# A minibinder on the acidic face of Immunity protein 22

The starting design is a helical minibinder of 93 residues that lays its second helix across Immunity protein 22 from Chitinophagaceae.

Target, possibly one domain of the protein: MENSVALWVGNFSDESALRSYVDLQYDDEGEATSPFAQDAGLEWYDEDLVEVMMIDPEDPLRRIGEATHAGSFVSRLQPLAAALTGRNACILLYDLEDEVDMRPGASVSFIGTFSYIKKEDSL

Starting binder: NEVREFLLEVIAELPFMSYYQAKHELLKAYYRFPARYKGVYSEKEFEELEALVKAPFAEKPENLKELRRVQRRAKKVLEYMVKLADEAEKALQ

A model of the two together, with the target as the first chain:
Amino acid sequence: MENSVALWVGNFSDESALRSYVDLQYDDEGEATSPFAQDAGLEWYDEDLVEVMMIDPEDPLRRIGEATHAGSFVSRLQPLAAALTGRNACILLYDLEDEVDMRPGASVSFIGTFSYIKKEDSL
Amino acid sequence: NEVREFLLEVIAELPFMSYYQAKHELLKAYYRFPARYKGVYSEKEFEELEALVKAPFAEKPENLKELRRVQRRAKKVLEYMVKLADEAEKALQ
């Protein structure tokens, strides 16, 4: 599959806290880090391909269904609704090539990786 | 010097990289510049360089021909960065 999206869910106080969790900081050697990268065992990810949003813990798929490419993958989240319930935040990461390796005690739960089809620009 | 050597390594490996890998390596190369050369180049010049580094990656390639175009454009940026590193090192001596 040439297009993939990885999904995590968690609980954050607001969108600013969620954004701070995922934003990368680069050091003098060009190595990137964030609390999210540490939790997920990721060396790097393309910040242009990260989507974060606050979601409704009682109806998470309604908000996730508004994500950029959700039309092609949200239906596959229906069987996972129980795993999404009670979470007020999600992270979508498109076209990740590295393996996810969640650390114990991570602030988010990894739901899985799904195929997606890009929306055409401004149909 | 270390910056120059890193840049040359990325140039050599670029034909074997995916879009994802190439973008990662060019950004890694970029962030080494302000760390080493802030006394040589202005903040505006670093911002302009960041834009150049990102430009080859504006659209994800759909096929091998488009990937080769990304790689070719990325190589030109890296070669320019080698020139900037050489000039900066000379200025620091």

The binder's Tyr20, Lys23, His24 and Leu27 gather around the target's Trp44. Farther along helix 2, binder residues Lys28, Tyr31, Arg32 and Ala35 meet the target's stretch from Tyr26 to Glu31. From loops, the binder's Ser18 and Lys60 reach the target's Glu97 and Asp95, respectively.

All structures and outcomes here are computed predictions, plausible but untested by experiment. Each trial makes a substitution in the running best and is compared with it.

## Helix 2 near the target's Trp44

What does p.Tyr20Arg do, early in the binder's helix 2?

Result: Predicted affinity decreases. Tyrosine lies against the target's Trp44, Leu96, Glu97 and Asp98, hydrogen-bonding to the Trp44 backbone and to Asp98. Arginine keeps the backbone bond and forms a salt bridge with Asp98, but leaves Leu96, and the binder's Ser18 loses its bond to Glu97. Charge apparently cannot replace the ring's fit.

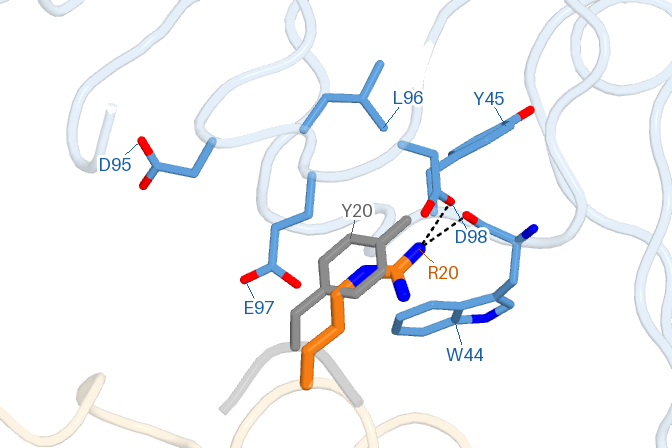
p.Tyr20Arg near the target's Trp44, Leu96, Glu97 and Asp98, with the old side chain gray, the new one orange and target residues blue. In every panel, a dashed line is a polar contact in that particular model; the text follows the consensus of the predictions, so the two can differ.

One turn along, how does p.His24Tyr fare?

Result: The variant is a poorer predicted binder. Like histidine, tyrosine rests on the target's Glu43 and Trp44, and it adds hydrogen bonds to Glu31 and the Ala32 backbone. However, the binder's Tyr20 lets go of Asp98, and its Arg32 loses a salt bridge to Glu29. The larger ring may unsettle its neighbors.

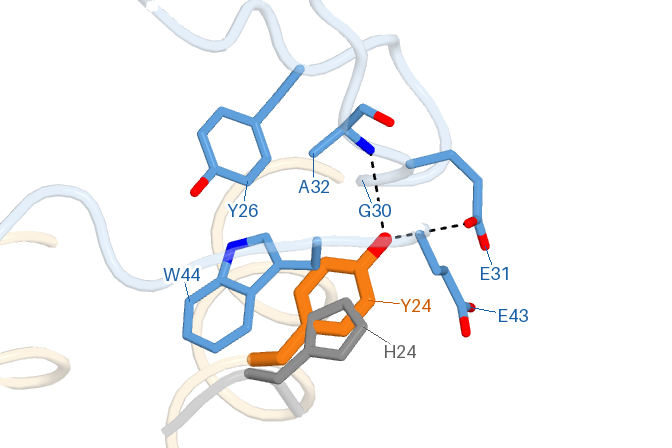
p.His24Tyr with the target's Glu31, Ala32, Glu43 and Trp44.

And next door, p.Glu25Met?

Result: The predicted effect is positive, and Met25 enters the running best. Neither side chain holds a steady contact with the target, so direct contacts do not explain this. Removing a negative charge near an acidic surface may help, as may methionine's comfort in a helix.

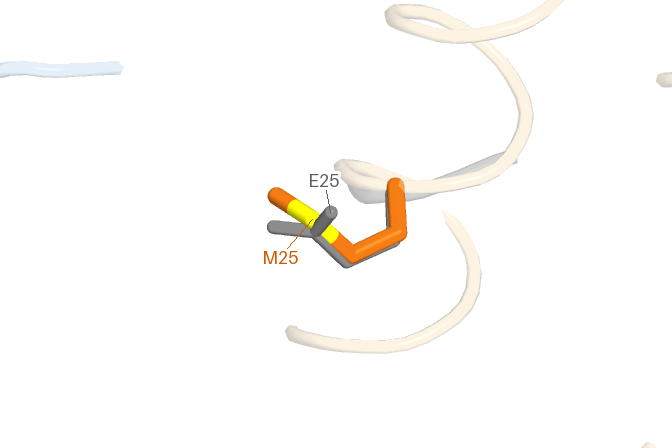
p.Glu25Met, with no target residue close enough to draw.

## Helix 2 between the target's strands and loops

What follows from p.Tyr31Asn, farther along the helix?

Result: Predicted affinity falls. Asparagine still touches the target's Tyr26, but a small amide probably covers that ring less well than tyrosine does. The salt bridge from the binder's Lys28 to the target's Glu43 also disappears.

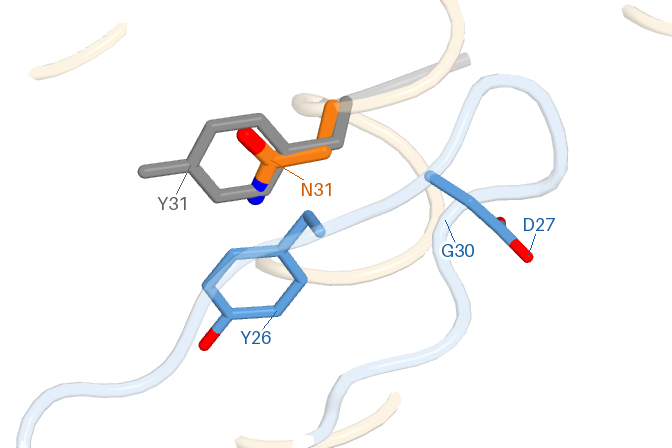
p.Tyr31Asn beside the target's Tyr26, Asp27 and Gly30.

What about its neighbor, with p.Arg32Gln?

Result: Predicted affinity is about the same, so arginine stays. Glutamine still lies against the target's Glu29, trading the salt bridge for a backbone hydrogen bond. A positive charge seems optional here. The binder's Lys28 again parts from Glu43, suggesting that this link matters little by itself.

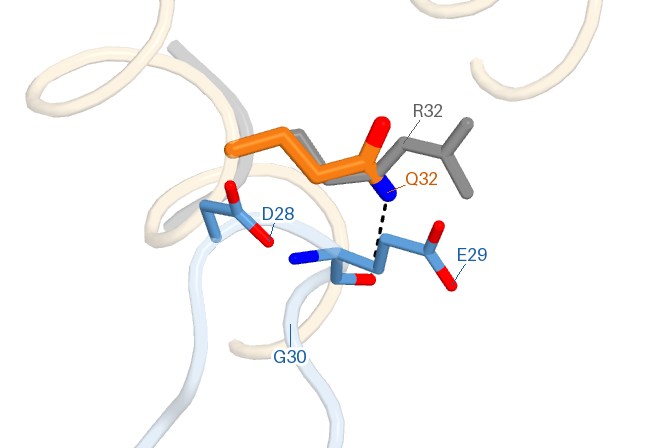
p.Arg32Gln beside the target's Asp28, Glu29 and Gly30.

How does the middle of the helix respond to p.His24Pro?

Result: The predicted effect is strongly negative. Histidine sits against the target's Glu43 and Trp44, whereas the proline variant has no reliable placement on the target. Proline lacks a backbone NH and may distort the helix that carries most of the interface.

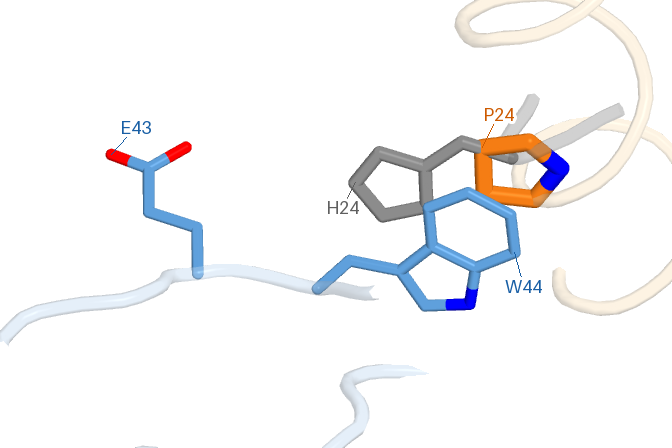
p.His24Pro near the target's Glu43 and Trp44.

What happens when p.Tyr31Phe removes a hydroxyl?

Result: The predicted effect is neutral, and tyrosine is kept. Phenylalanine meets the target's Tyr26 just as tyrosine does, which suggests that the ring supplies the useful contact.

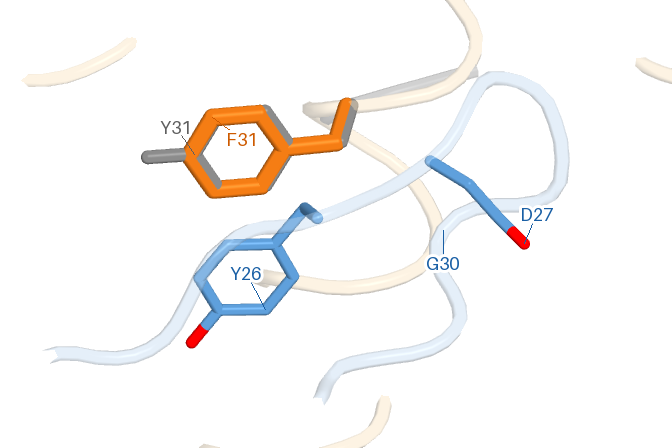
p.Tyr31Phe beside the target's Tyr26, Asp27 and Gly30.

What does a short, branched side chain do in p.Tyr20Val?

Result: Predicted affinity decreases sharply. Valine touches the target's Trp44 and Glu97, but misses Leu96 and Asp98 and makes none of tyrosine's hydrogen bonds. Arginine, which retains the bond to the Trp44 backbone, costs less, so reach and a polar tip both seem valuable.

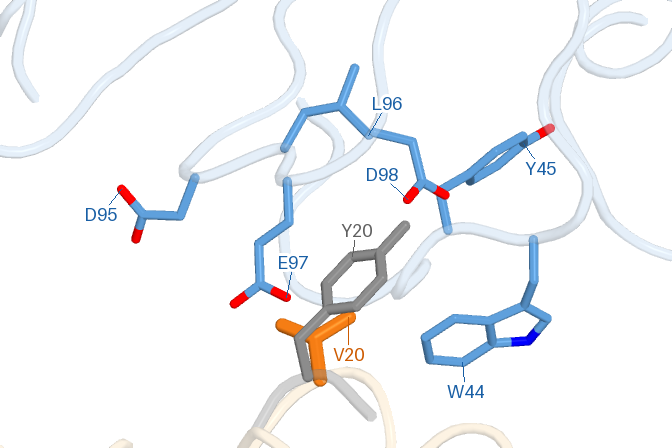
p.Tyr20Val among the target's Trp44, Leu96, Glu97 and Asp98.

## The binder's Lys60 loop

Away from helix 2, what comes of p.Lys60Asn?

Result: Predicted affinity hardly moves, and lysine remains. Lysine lies against the target's Asp95 and forms a salt bridge with it, while asparagine only grazes Leu49, Asp95 and Lys118. An ion pair on a loop may be worth little because water competes for its charges.

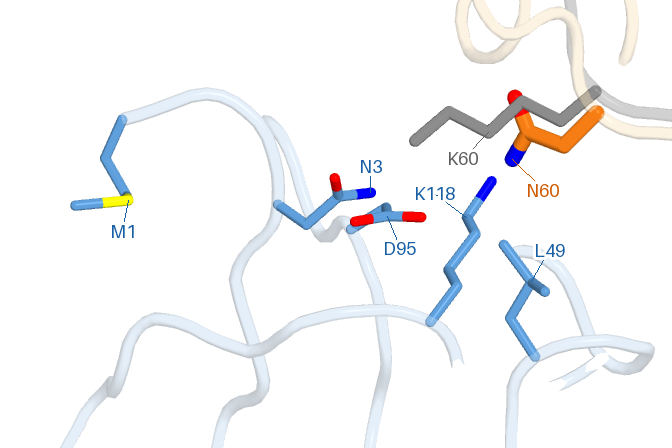
p.Lys60Asn near the target's Leu49, Asp95 and Lys118.

## The middle and far end of helix 2

How does an aromatic ring fare in p.Arg32Tyr?

Result: This is a poorer predicted binder. Tyrosine rests on the target's Glu29 with neither arginine's salt bridge nor glutamine's backbone hydrogen bond. The position seems to prefer a flexible side chain able to make a polar contact.

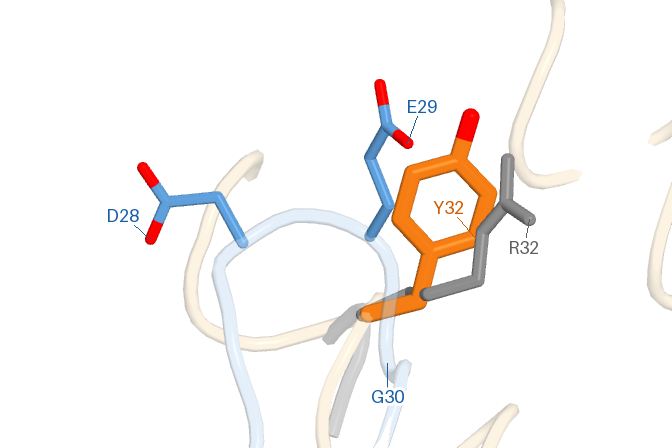
p.Arg32Tyr beside the target's Asp28, Glu29 and Gly30.

And a ring without polar atoms, in p.His24Phe?

Result: Predicted affinity drops steeply. The model cannot place this variant with confidence, so no new contacts can be compared with histidine's. Tyrosine's milder loss suggests that a ring beside the target's Glu43 benefits from hydrogen-bonding atoms.

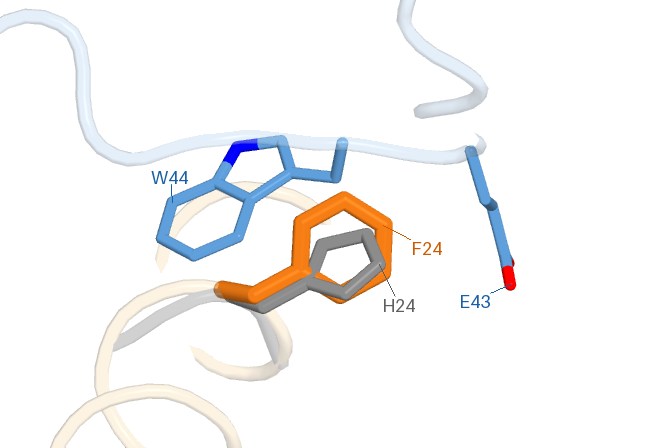
p.His24Phe laid onto the earlier design's pose, with the target's Glu43 and Trp44.

What is the effect of p.Tyr31Val?

Result: The predicted effect is negative. Valine keeps tyrosine's contact with the target's Tyr26 and also touches Gly30. Taken with asparagine and phenylalanine, this points to a need for a broad aromatic surface, beyond hydrophobicity alone.

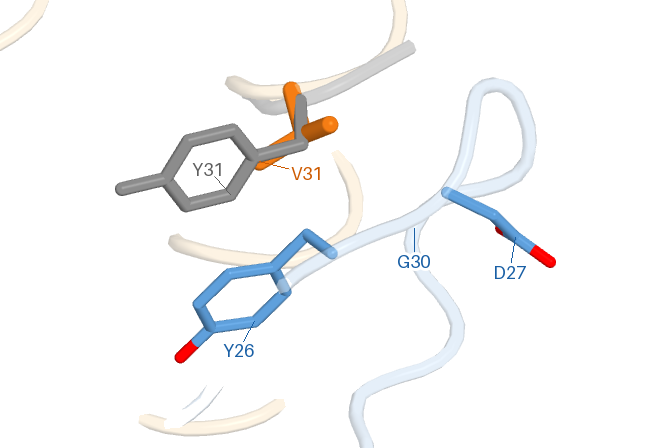
p.Tyr31Val beside the target's Tyr26, Asp27 and Gly30.

What does a positive charge do in p.His24Lys?

Result: Predicted affinity decreases. Lysine stays against the target's Trp44 and forms a salt bridge with Glu43, while the binder's Lys28 loses its own. The new pairing may merely replace the old one, and a slender chain may fit here less well than histidine's flat ring.

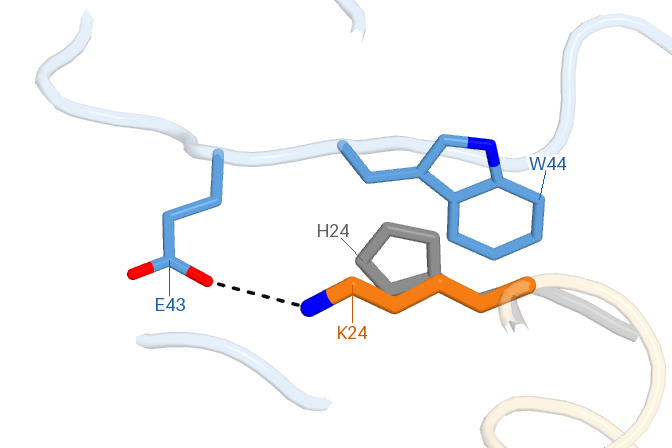
p.His24Lys with the target's Glu43 and Trp44.

What if a charge is reversed, as in p.Arg32Glu?

Result: The variant is a much poorer predicted binder. Arginine pairs with the target's Glu29, but with glutamate no dependable complex emerges. Since similarly sized glutamine is tolerated, repulsion from the target's Asp28 and Glu29 is the likely cause.

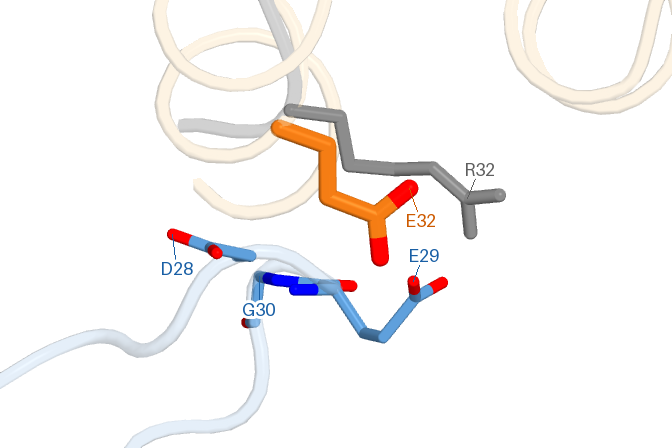
p.Arg32Glu laid onto the earlier design's pose, near the target's Asp28, Glu29 and Gly30.

Late in the helix, what does p.Pro34Lys bring?

Result: Predicted affinity increases, and Lys34 joins Met25 in the running best. Neither proline nor lysine steadily touches the target. Elsewhere, the binder's Leu27 gains contact with the target's Tyr26, and Lys28 releases Glu43. Replacing proline may make the helix more regular, and the added charge may suit the acidic target.

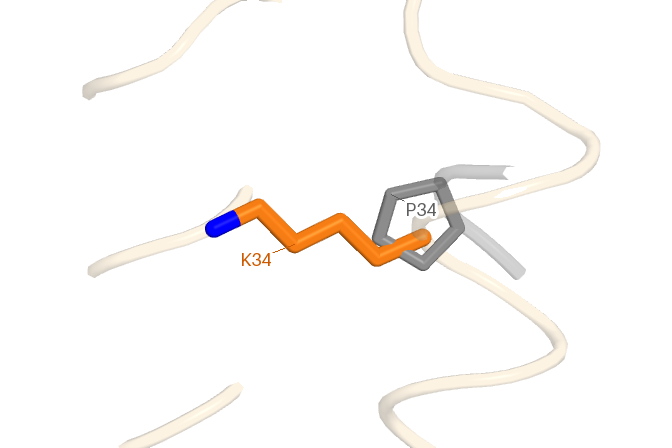
p.Pro34Lys, with no target residue within drawing range.

## Around the target's Glu43 to Asp48

Nearer the start of helix 2, how does p.Lys23Asn fare?

Result: The predicted effect is negative. Lysine lies along the target's Trp44 and Asp46 and forms salt bridges with Asp46 and Asp48. Asparagine keeps Trp44 and hydrogen-bonds to Asp46, but misses Asp48, and the binder's Tyr20 loses Asp98. Length and positive charge probably both matter here.

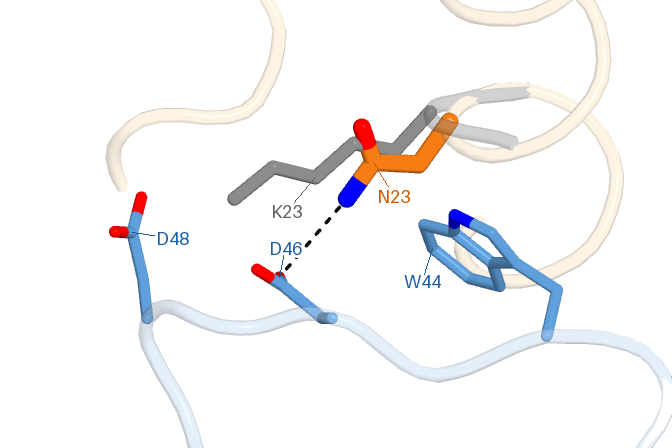
p.Lys23Asn with the target's Trp44, Asp46 and Asp48.

One turn earlier, what follows from p.Tyr19Lys?

Result: This is a better predicted binder, so Lys19 is carried forward. Both side chains only brush the target's Asp46, though lysine may attract that acidic patch from a distance. The binder's Leu27 shifts from Tyr26 to Trp44, and its Lys60 gains hydrogen bonds to the target's Asn3 and Glu2 backbone. Similar shifts accompany p.Lys23Asn, so they alone cannot explain the gain.

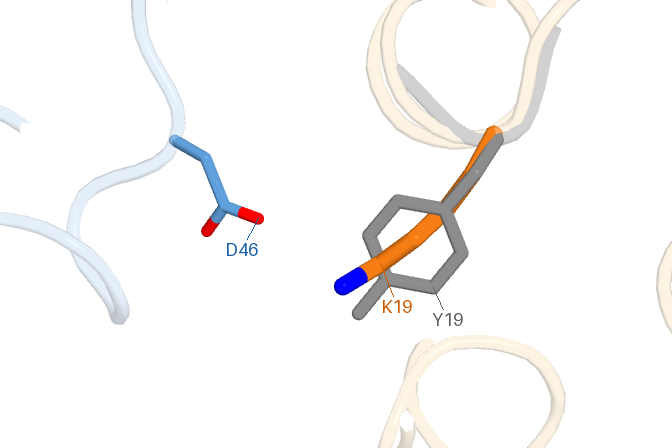
p.Tyr19Lys near the target's Asp46.

What does p.His24Arg do in this background?

Result: Predicted affinity is essentially unchanged, and histidine stays. Arginine keeps contact with the target's Trp44 and forms a salt bridge with Glu43. Lysine makes the same contacts yet fares worse, albeit in an earlier background. Perhaps arginine's flat, polar end is a closer stand-in for histidine.

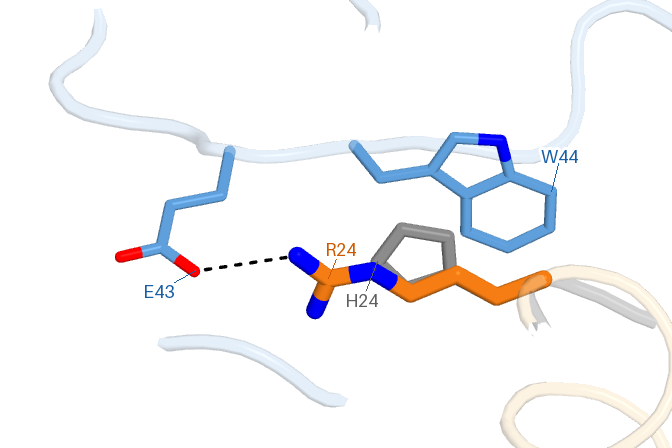
p.His24Arg with the target's Glu43 and Trp44.

On the binder's helix 3, what about p.Lys54Arg?

Result: There is no clear predicted effect, and lysine is retained. Lysine skims the target's Asp48, and arginine skims Glu47 and Asp48. The charge is conserved and the contact marginal, which probably leaves little to change.

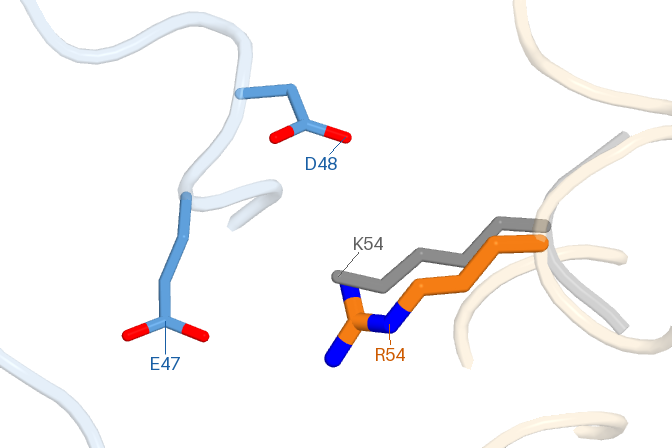
p.Lys54Arg near the target's Glu47 and Asp48.

## The whole interface

The best design overall carries p.Tyr19Lys/p.Glu25Met/p.Pro34Lys. It is a far better predicted binder than the start, with a confidently modelled interface.

Final binder: NEVREFLLEVIAELPFMSKYQAKHMLLKAYYRFKARYKGVYSEKEFEELEALVKAPFAEKPENLKELRRVQRRAKKVLEYMVKLADEAEKALQ

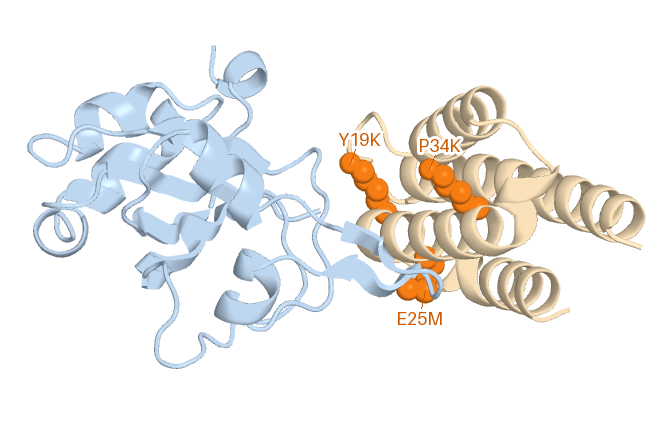
The final complex, with the target pale blue, the binder pale orange and the side chains that differ from the start as orange spheres.

What does this target want? The predictions favor a helix anchored around its Trp44. On the binder, they favor Tyr20 for its ring and hydrogen bonds, a long positive side chain at 23 for the target's Asp46 and Asp48, and histidine or arginine at 24. Position 31 does best with an aromatic ring against the target's Tyr26, and 32 with arginine or glutamine against Glu29. Binder positions 54 and 60 tolerate the alternatives tried.

The predicted gains come from binder positions 19, 25 and 34, which scarcely touch the target. Each substitution makes the binder's net charge more positive, a plausible match for this acidic surface, although added charge does not help at 20 or 24. The predictions argue most strongly against valine at 20, proline or phenylalanine at 24, and a negative charge at 32.